Researcher: How does a binder hold a site where exposed aromatic rings lie among charged side chains? It has to cover the rings without stranding the charges.

The target is single-stranded DNA-binding protein from Ancylothrix sp. D3o: MSVNSCLLIGRLGQEPQTKTFAGGSQVTEFSLAVKRLGRETPDWFNIQAWGKTSDIAGKYLRKGSQVAVAGNLKFDQWPDKTTGDTRWKPVVVCNEIELLGNTGSTETSDVSSDDDDDF

The starting design is a 90-residue helical minibinder: SYELFQQILNLFREVAIKFLEVDEDKAEEIKLMIYAFEYAAENGEDVIKIMEEEAKAVIKMLEENEELRPYAEEFRRKFDALIEKFKAEQ

Co-folded model of the target and the binder:
């Protein structure tokens, strides 16, 4: 038994990417910029959302969206294709997601909120 | 049955590594499949069904790649053997 809990508040740096697999699993991945106290540059975290949180992330998050993520930190370890040495990549597996706001104002170009014509 | 589950995951890892040298997009896709299996097992989803469907996808990927095509039957045989043992322990 171990303790592994990660709570982050930050903004998406790019559009989230969603993938659906043959077996029906769905993942949404995004990068999250988390401000460092007293620093100009953020820390960047890689977030994976599965199942219901994948659907929420893929539907409602956009570049610049602010979110709170609760999850677990894991490290992807894979051989580097050039050297064969183990390469480490931290990933947060998202268990809960809370939308804290949308990018900019949306009231001026008012259409239904789930309408894709409005891009 | 944790050991058998890990052996199935390792079979997928071996294929993902083979793809790293020839098709990184496929390697990443298979890597994500492994994470999907882990998530499914931890959240009470039907991991057997998911693994069986993704095994079909991996076999197709191997068959469609000229360099890796010879590995498709080996993967199918190993997966079929492992998944049958895994089901028997359920």

Modeller: The structures and binding effects are all computed estimates, which experiments would have to confirm.

Researcher: Binder Y35, in helix 2, lies against target W50, K74 and D76, hydrogen-bonding to D76. What's the verdict on Y35S?

Modeller: Favorable: stronger predicted binding, making this the current lead. Serine keeps the W50 contact and hydrogen-bonds to K74 instead. A small polar group may fit better beside those charges.

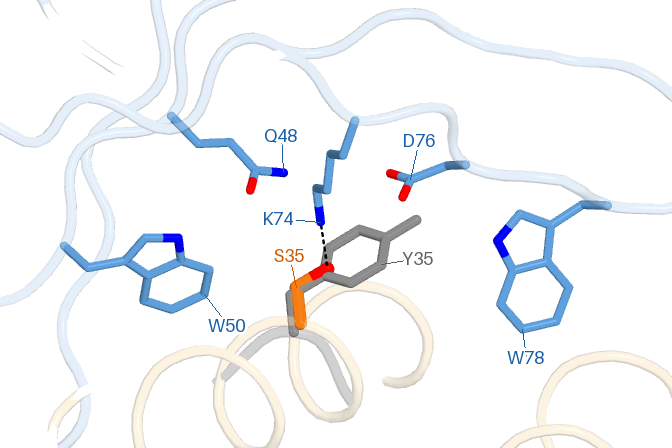
Y35S is shown near target W50, K74 and D76, with the old side chain gray, the new orange and target residues blue. Only one of the repeated predictions is pictured each time, with dashes for its possible hydrogen bonds; the discussion ignores those that don't recur across predictions.

Researcher: Binder E24, in helix 2, forms a salt bridge with target K81, while I50, in helix 3, grazes target G23 and S25. Would E24M/I50V strengthen the grip?

Modeller: No, it weakens the predicted grip. Methionine only brushes K81, and valine stays peripheral. Losing the bridge is a plausible cause, though neither substitution is isolated.

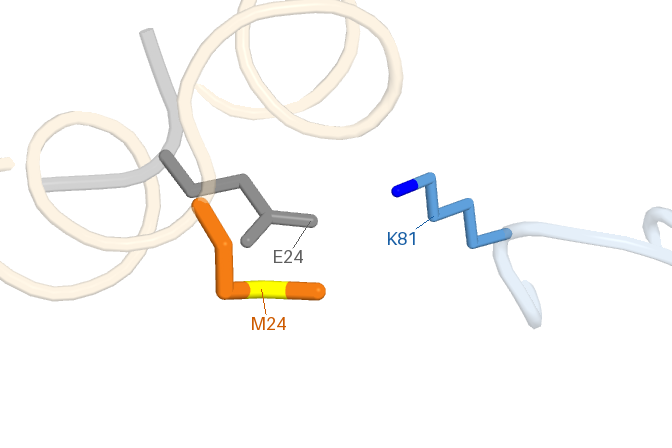
E24M is shown beside target K81.

Researcher: Binder K31, in helix 2, rests on target W78. What's the outcome of K31R?

Modeller: A predicted reduction. Arginine keeps W78 and pairs with target E29, but approaches the positive target K89. Binder E28 also nears target E29, and binder R13 and I34 leave W78. These costs may outweigh the new polar contacts.

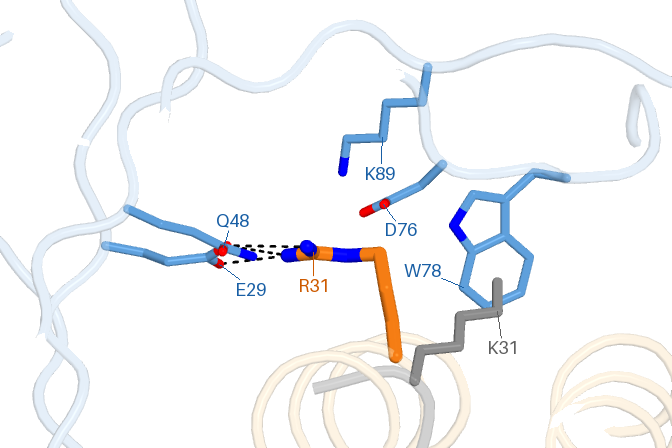
K31R is shown with target E29, W78 and K89.

Researcher: Binder Y39, in helix 2, meets target W50. Characterize the effect of Y39I.

Modeller: Neutral: computed binding is essentially unaltered, and the current lead stays. Isoleucine also covers W50, so a ring seems dispensable.

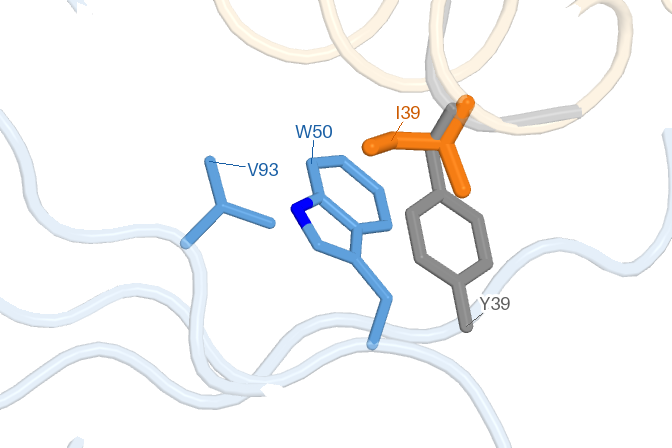
Y39I is shown with target W50 and V93.

Researcher: And the verdict on Y39R, at that same W50 contact?

Modeller: Unfavorable: weaker predicted binding. Arginine still reaches W50, but the indole may prefer an uncharged neighbor such as tyrosine or isoleucine.

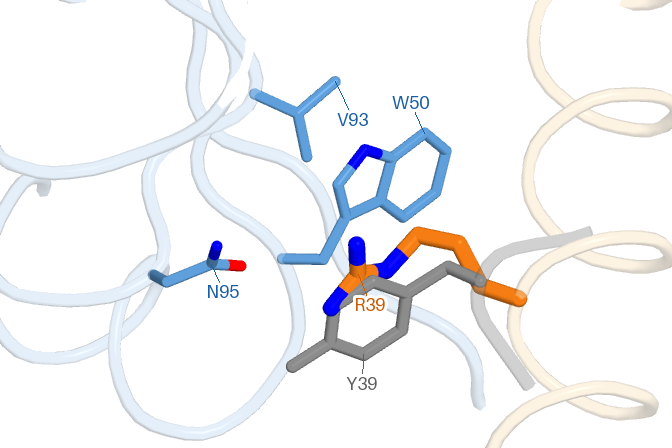
Y39R is shown with target W50, V93 and N95.

Researcher: In helix 2, binder K31 touches target W78, and A36 touches target W50. Would K31V/A36T tighten the hold?

Modeller: No, the modelled hold loosens. Both contacts persist and threonine adds target F21 and S25, but binder R13, A16 and I17 lose W78. That loss may dominate, whichever substitution causes it.

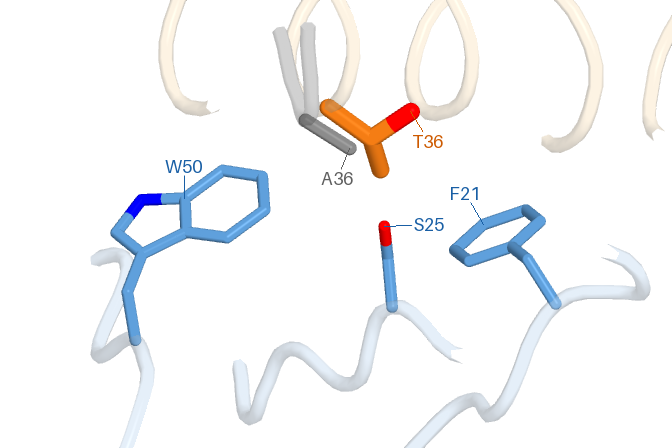
A36T is shown with target F21, S25 and W50.

Researcher: The binder's own E29, in helix 2, lies along target K19 in a salt bridge. What comes of E29D?

Modeller: A predicted improvement, which joins Y35S in the current lead. Aspartate keeps the bridge with less packing. The shorter acid perhaps gives up less flexibility to form it.

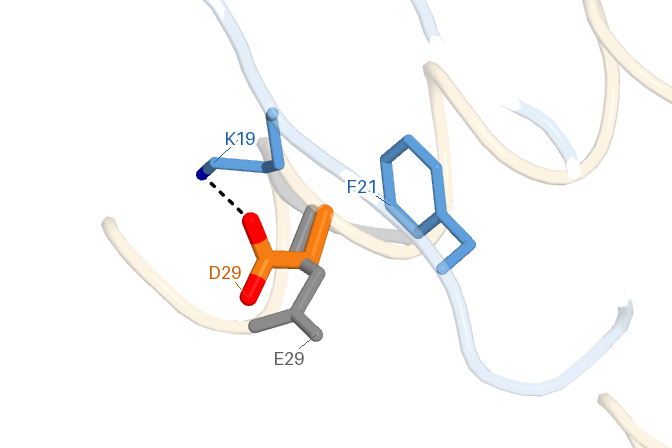
E29D is shown near target K19 and F21.

Researcher: Binder R13, in helix 1, contacts target W78, and L32, in helix 2, contacts target F21. How would you characterize R13L/L32V?

Modeller: Unfavorable: predicted binding suffers greatly. Both keep their partners and valine adds target W50. Around W78, binder L20 and A27 replace binder I17 and I34. This repacking may be poorer, but the blame can't be divided.

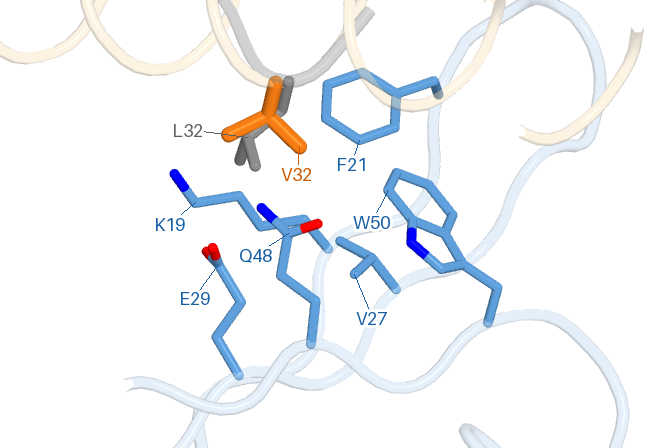
L32V is shown with target F21, V27 and W50.

Researcher: What's the verdict on changing only that leucine against F21, with L32R?

Modeller: Weaker binding is expected. Arginine retains F21 and gains a salt bridge to target E29, which may not repay the cost of stripping water from its charge.

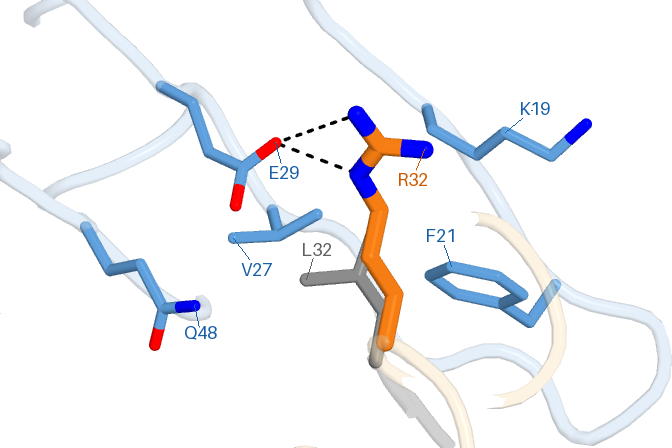
L32R is shown with target F21 and E29.

Researcher: Binder L20, in helix 1, now leans on target K81, while D29 pairs with target K19. Would L20F/D29A strengthen binding?

Modeller: No, predicted binding falls sharply. Phenylalanine meets target R87, alanine has no lasting partner, and binder E24 loses its bridge to K81. The broken ion pairs probably matter, though either substitution could contribute.

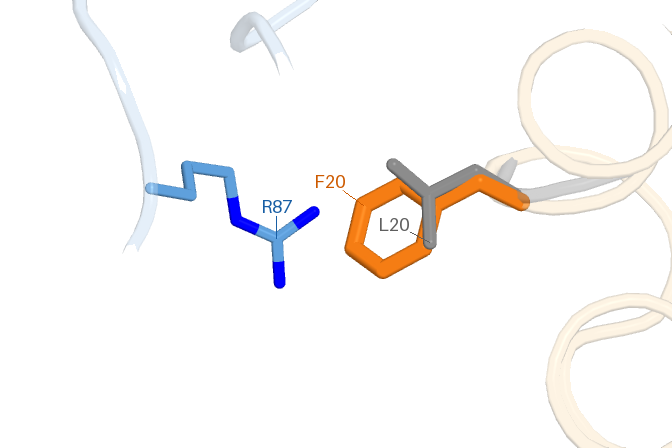
L20F is shown near target R87, with the old binder overlaid on the new pose.

Researcher: Binder K31 still sits on target W78. What does K31R do now that D29 is present?

Modeller: It brings a large predicted reduction. Arginine keeps W78 and bridges to target E29 and D76, yet the same like-charge pairs appear as before. Extra salt bridges apparently don't compensate.

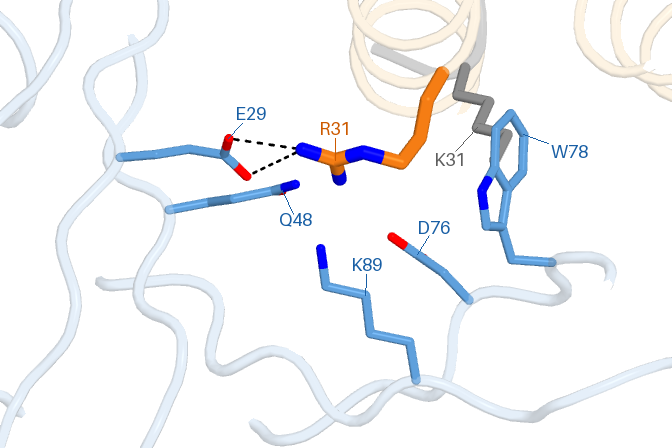
K31R is shown among target E29, D76, W78 and K89.

Researcher: Binder E53, in helix 3, touches G23 in a target loop. Characterize E53G.

Modeller: Neutral in the predictions, so it isn't kept. Glycine only skims target A22 and G23, suggesting the glutamate contributes little.

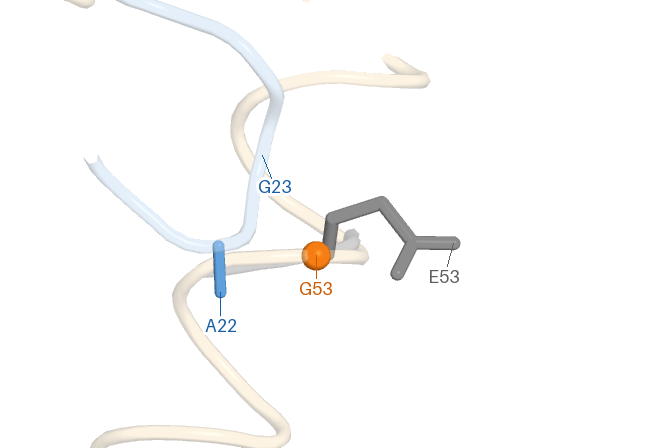
E53G is shown beside target A22 and G23.

Researcher: What's the verdict on K31F, replacing the lysine on target W78 with a ring?

Modeller: Unfavorable: much weaker computed binding. Phenylalanine contacts W78, but binder R13, A16 and I17 no longer do. It may disturb how helix 1 sits against the indole.

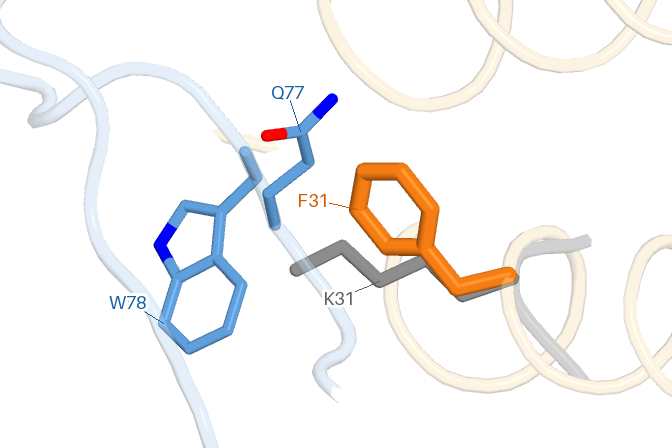
K31F is shown with target Q77 and W78.

Researcher: In helix 3, binder E54 touches target F21 and A22 and hydrogen-bonds to the backbone of A22 and G23. Binder I59 has no consistent target partner. Would E54D/I59V improve the grip?

Modeller: Yes, it strengthens predicted binding, and both enter the current lead. Aspartate keeps the backbone bonds, valine stays off the target, and binder D29 gains F21. A shorter acid might seat the loop better, but this step doesn't separate the substitutions.

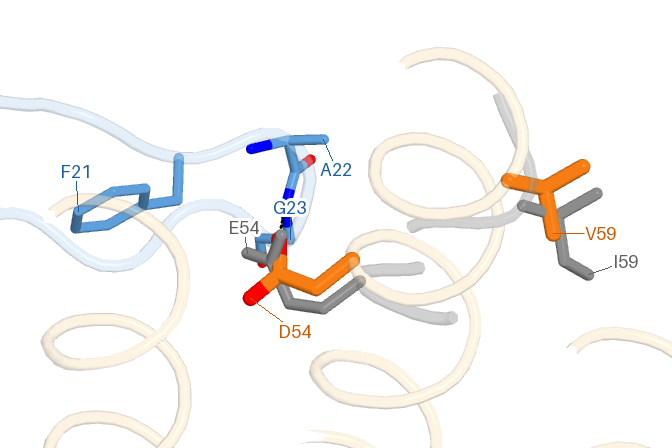
E54D/I59V is shown with target F21, A22 and G23.

Researcher: Binder A36 sets its methyl against target W50. What's the outcome of A36G?

Modeller: No meaningful shift is predicted, and alanine stays. Glycine hardly reaches W50, so that methyl seems a minor contributor.

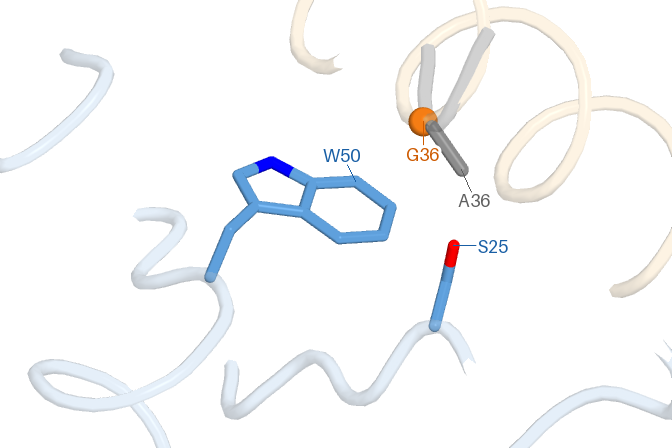
A36G is shown near target S25 and W50.

Researcher: Binder E21, in helix 1, just brushes target K81, and K31 lies on target W78. Characterize E21D/K31E.

Modeller: Unfavorable: modelled binding suffers. Aspartate gains a bridge to K81 and glutamate keeps W78, but binder R13 and I17 lose that ring. This resembles other replacements of K31, although E21D can't be cleared.

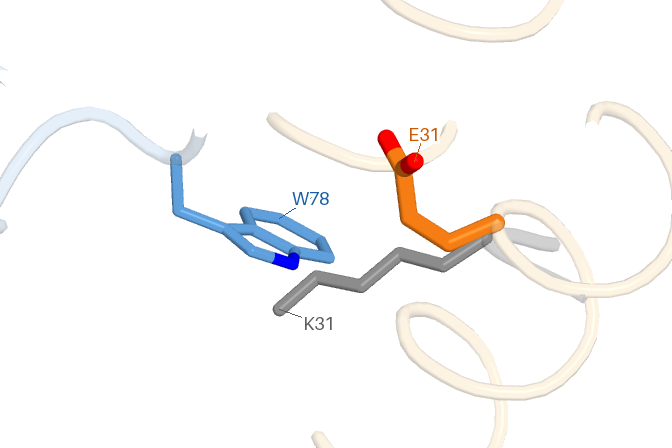
K31E is shown against target W78.

Researcher: Binder D29 engages target K19 and F21, and D54 holds the backbone of target A22 and G23. What's the verdict on D29E/D54T?

Modeller: Far weaker predicted binding. Glutamate keeps F21 without the K19 bridge, and threonine bonds only to A22. Both polar anchors erode, and either could explain the drop.

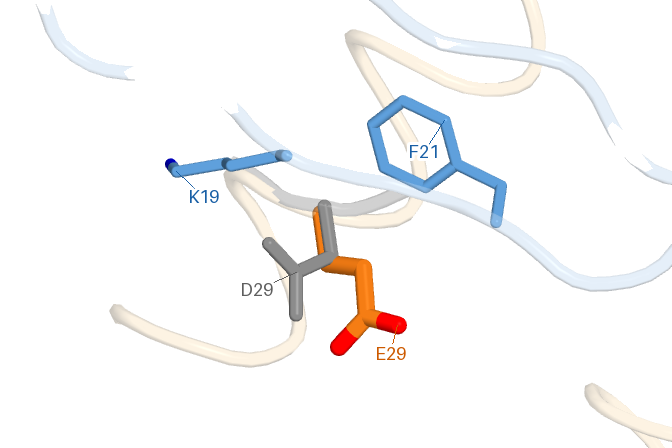
D29E is shown beside target K19 and F21.

Researcher: Which design is best overall?

Modeller: The one carrying E29D/Y35S/E54D/I59V. Its interface is confidently modelled, and it is predicted to bind far better than the start.

Its sequence is: SYELFQQILNLFREVAIKFLEVDEDKAEDIKLMISAFEYAAENGEDVIKIMEEDAKAVVKMLEENEELRPYAEEFRRKFDALIEKFKAEQ

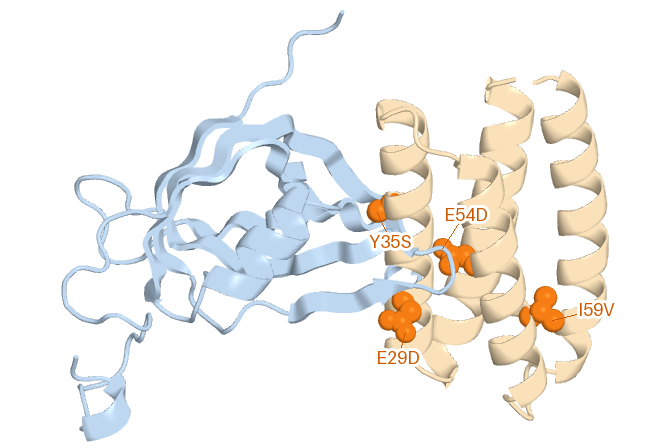
The whole final complex is shown with the target pale blue, the binder pale orange and side chains that differ from the start as orange spheres.

Researcher: So what does this target want from a binder?

Modeller: The predictions favor keeping its rings covered: target W78 by binder R13, A16, I17, K31 and I34, target F21 by binder L32 and M33, and target W50 by a small polar residue at binder position 35 and an uncharged one at 39. Around these, they favor binder acids: D29 for target K19, probably E24 for target K81, and D54, which arrives together with V59, for the target's loop backbone. Binder positions 36 and 53 tolerate glycine without benefit.

They disfavor arginine at binder positions 32 and 39, and every tested design that replaces K31 or removes one of those acids. An added salt bridge is no guarantee of better predicted binding, especially when it brings like charges together or disturbs the packing around target W78.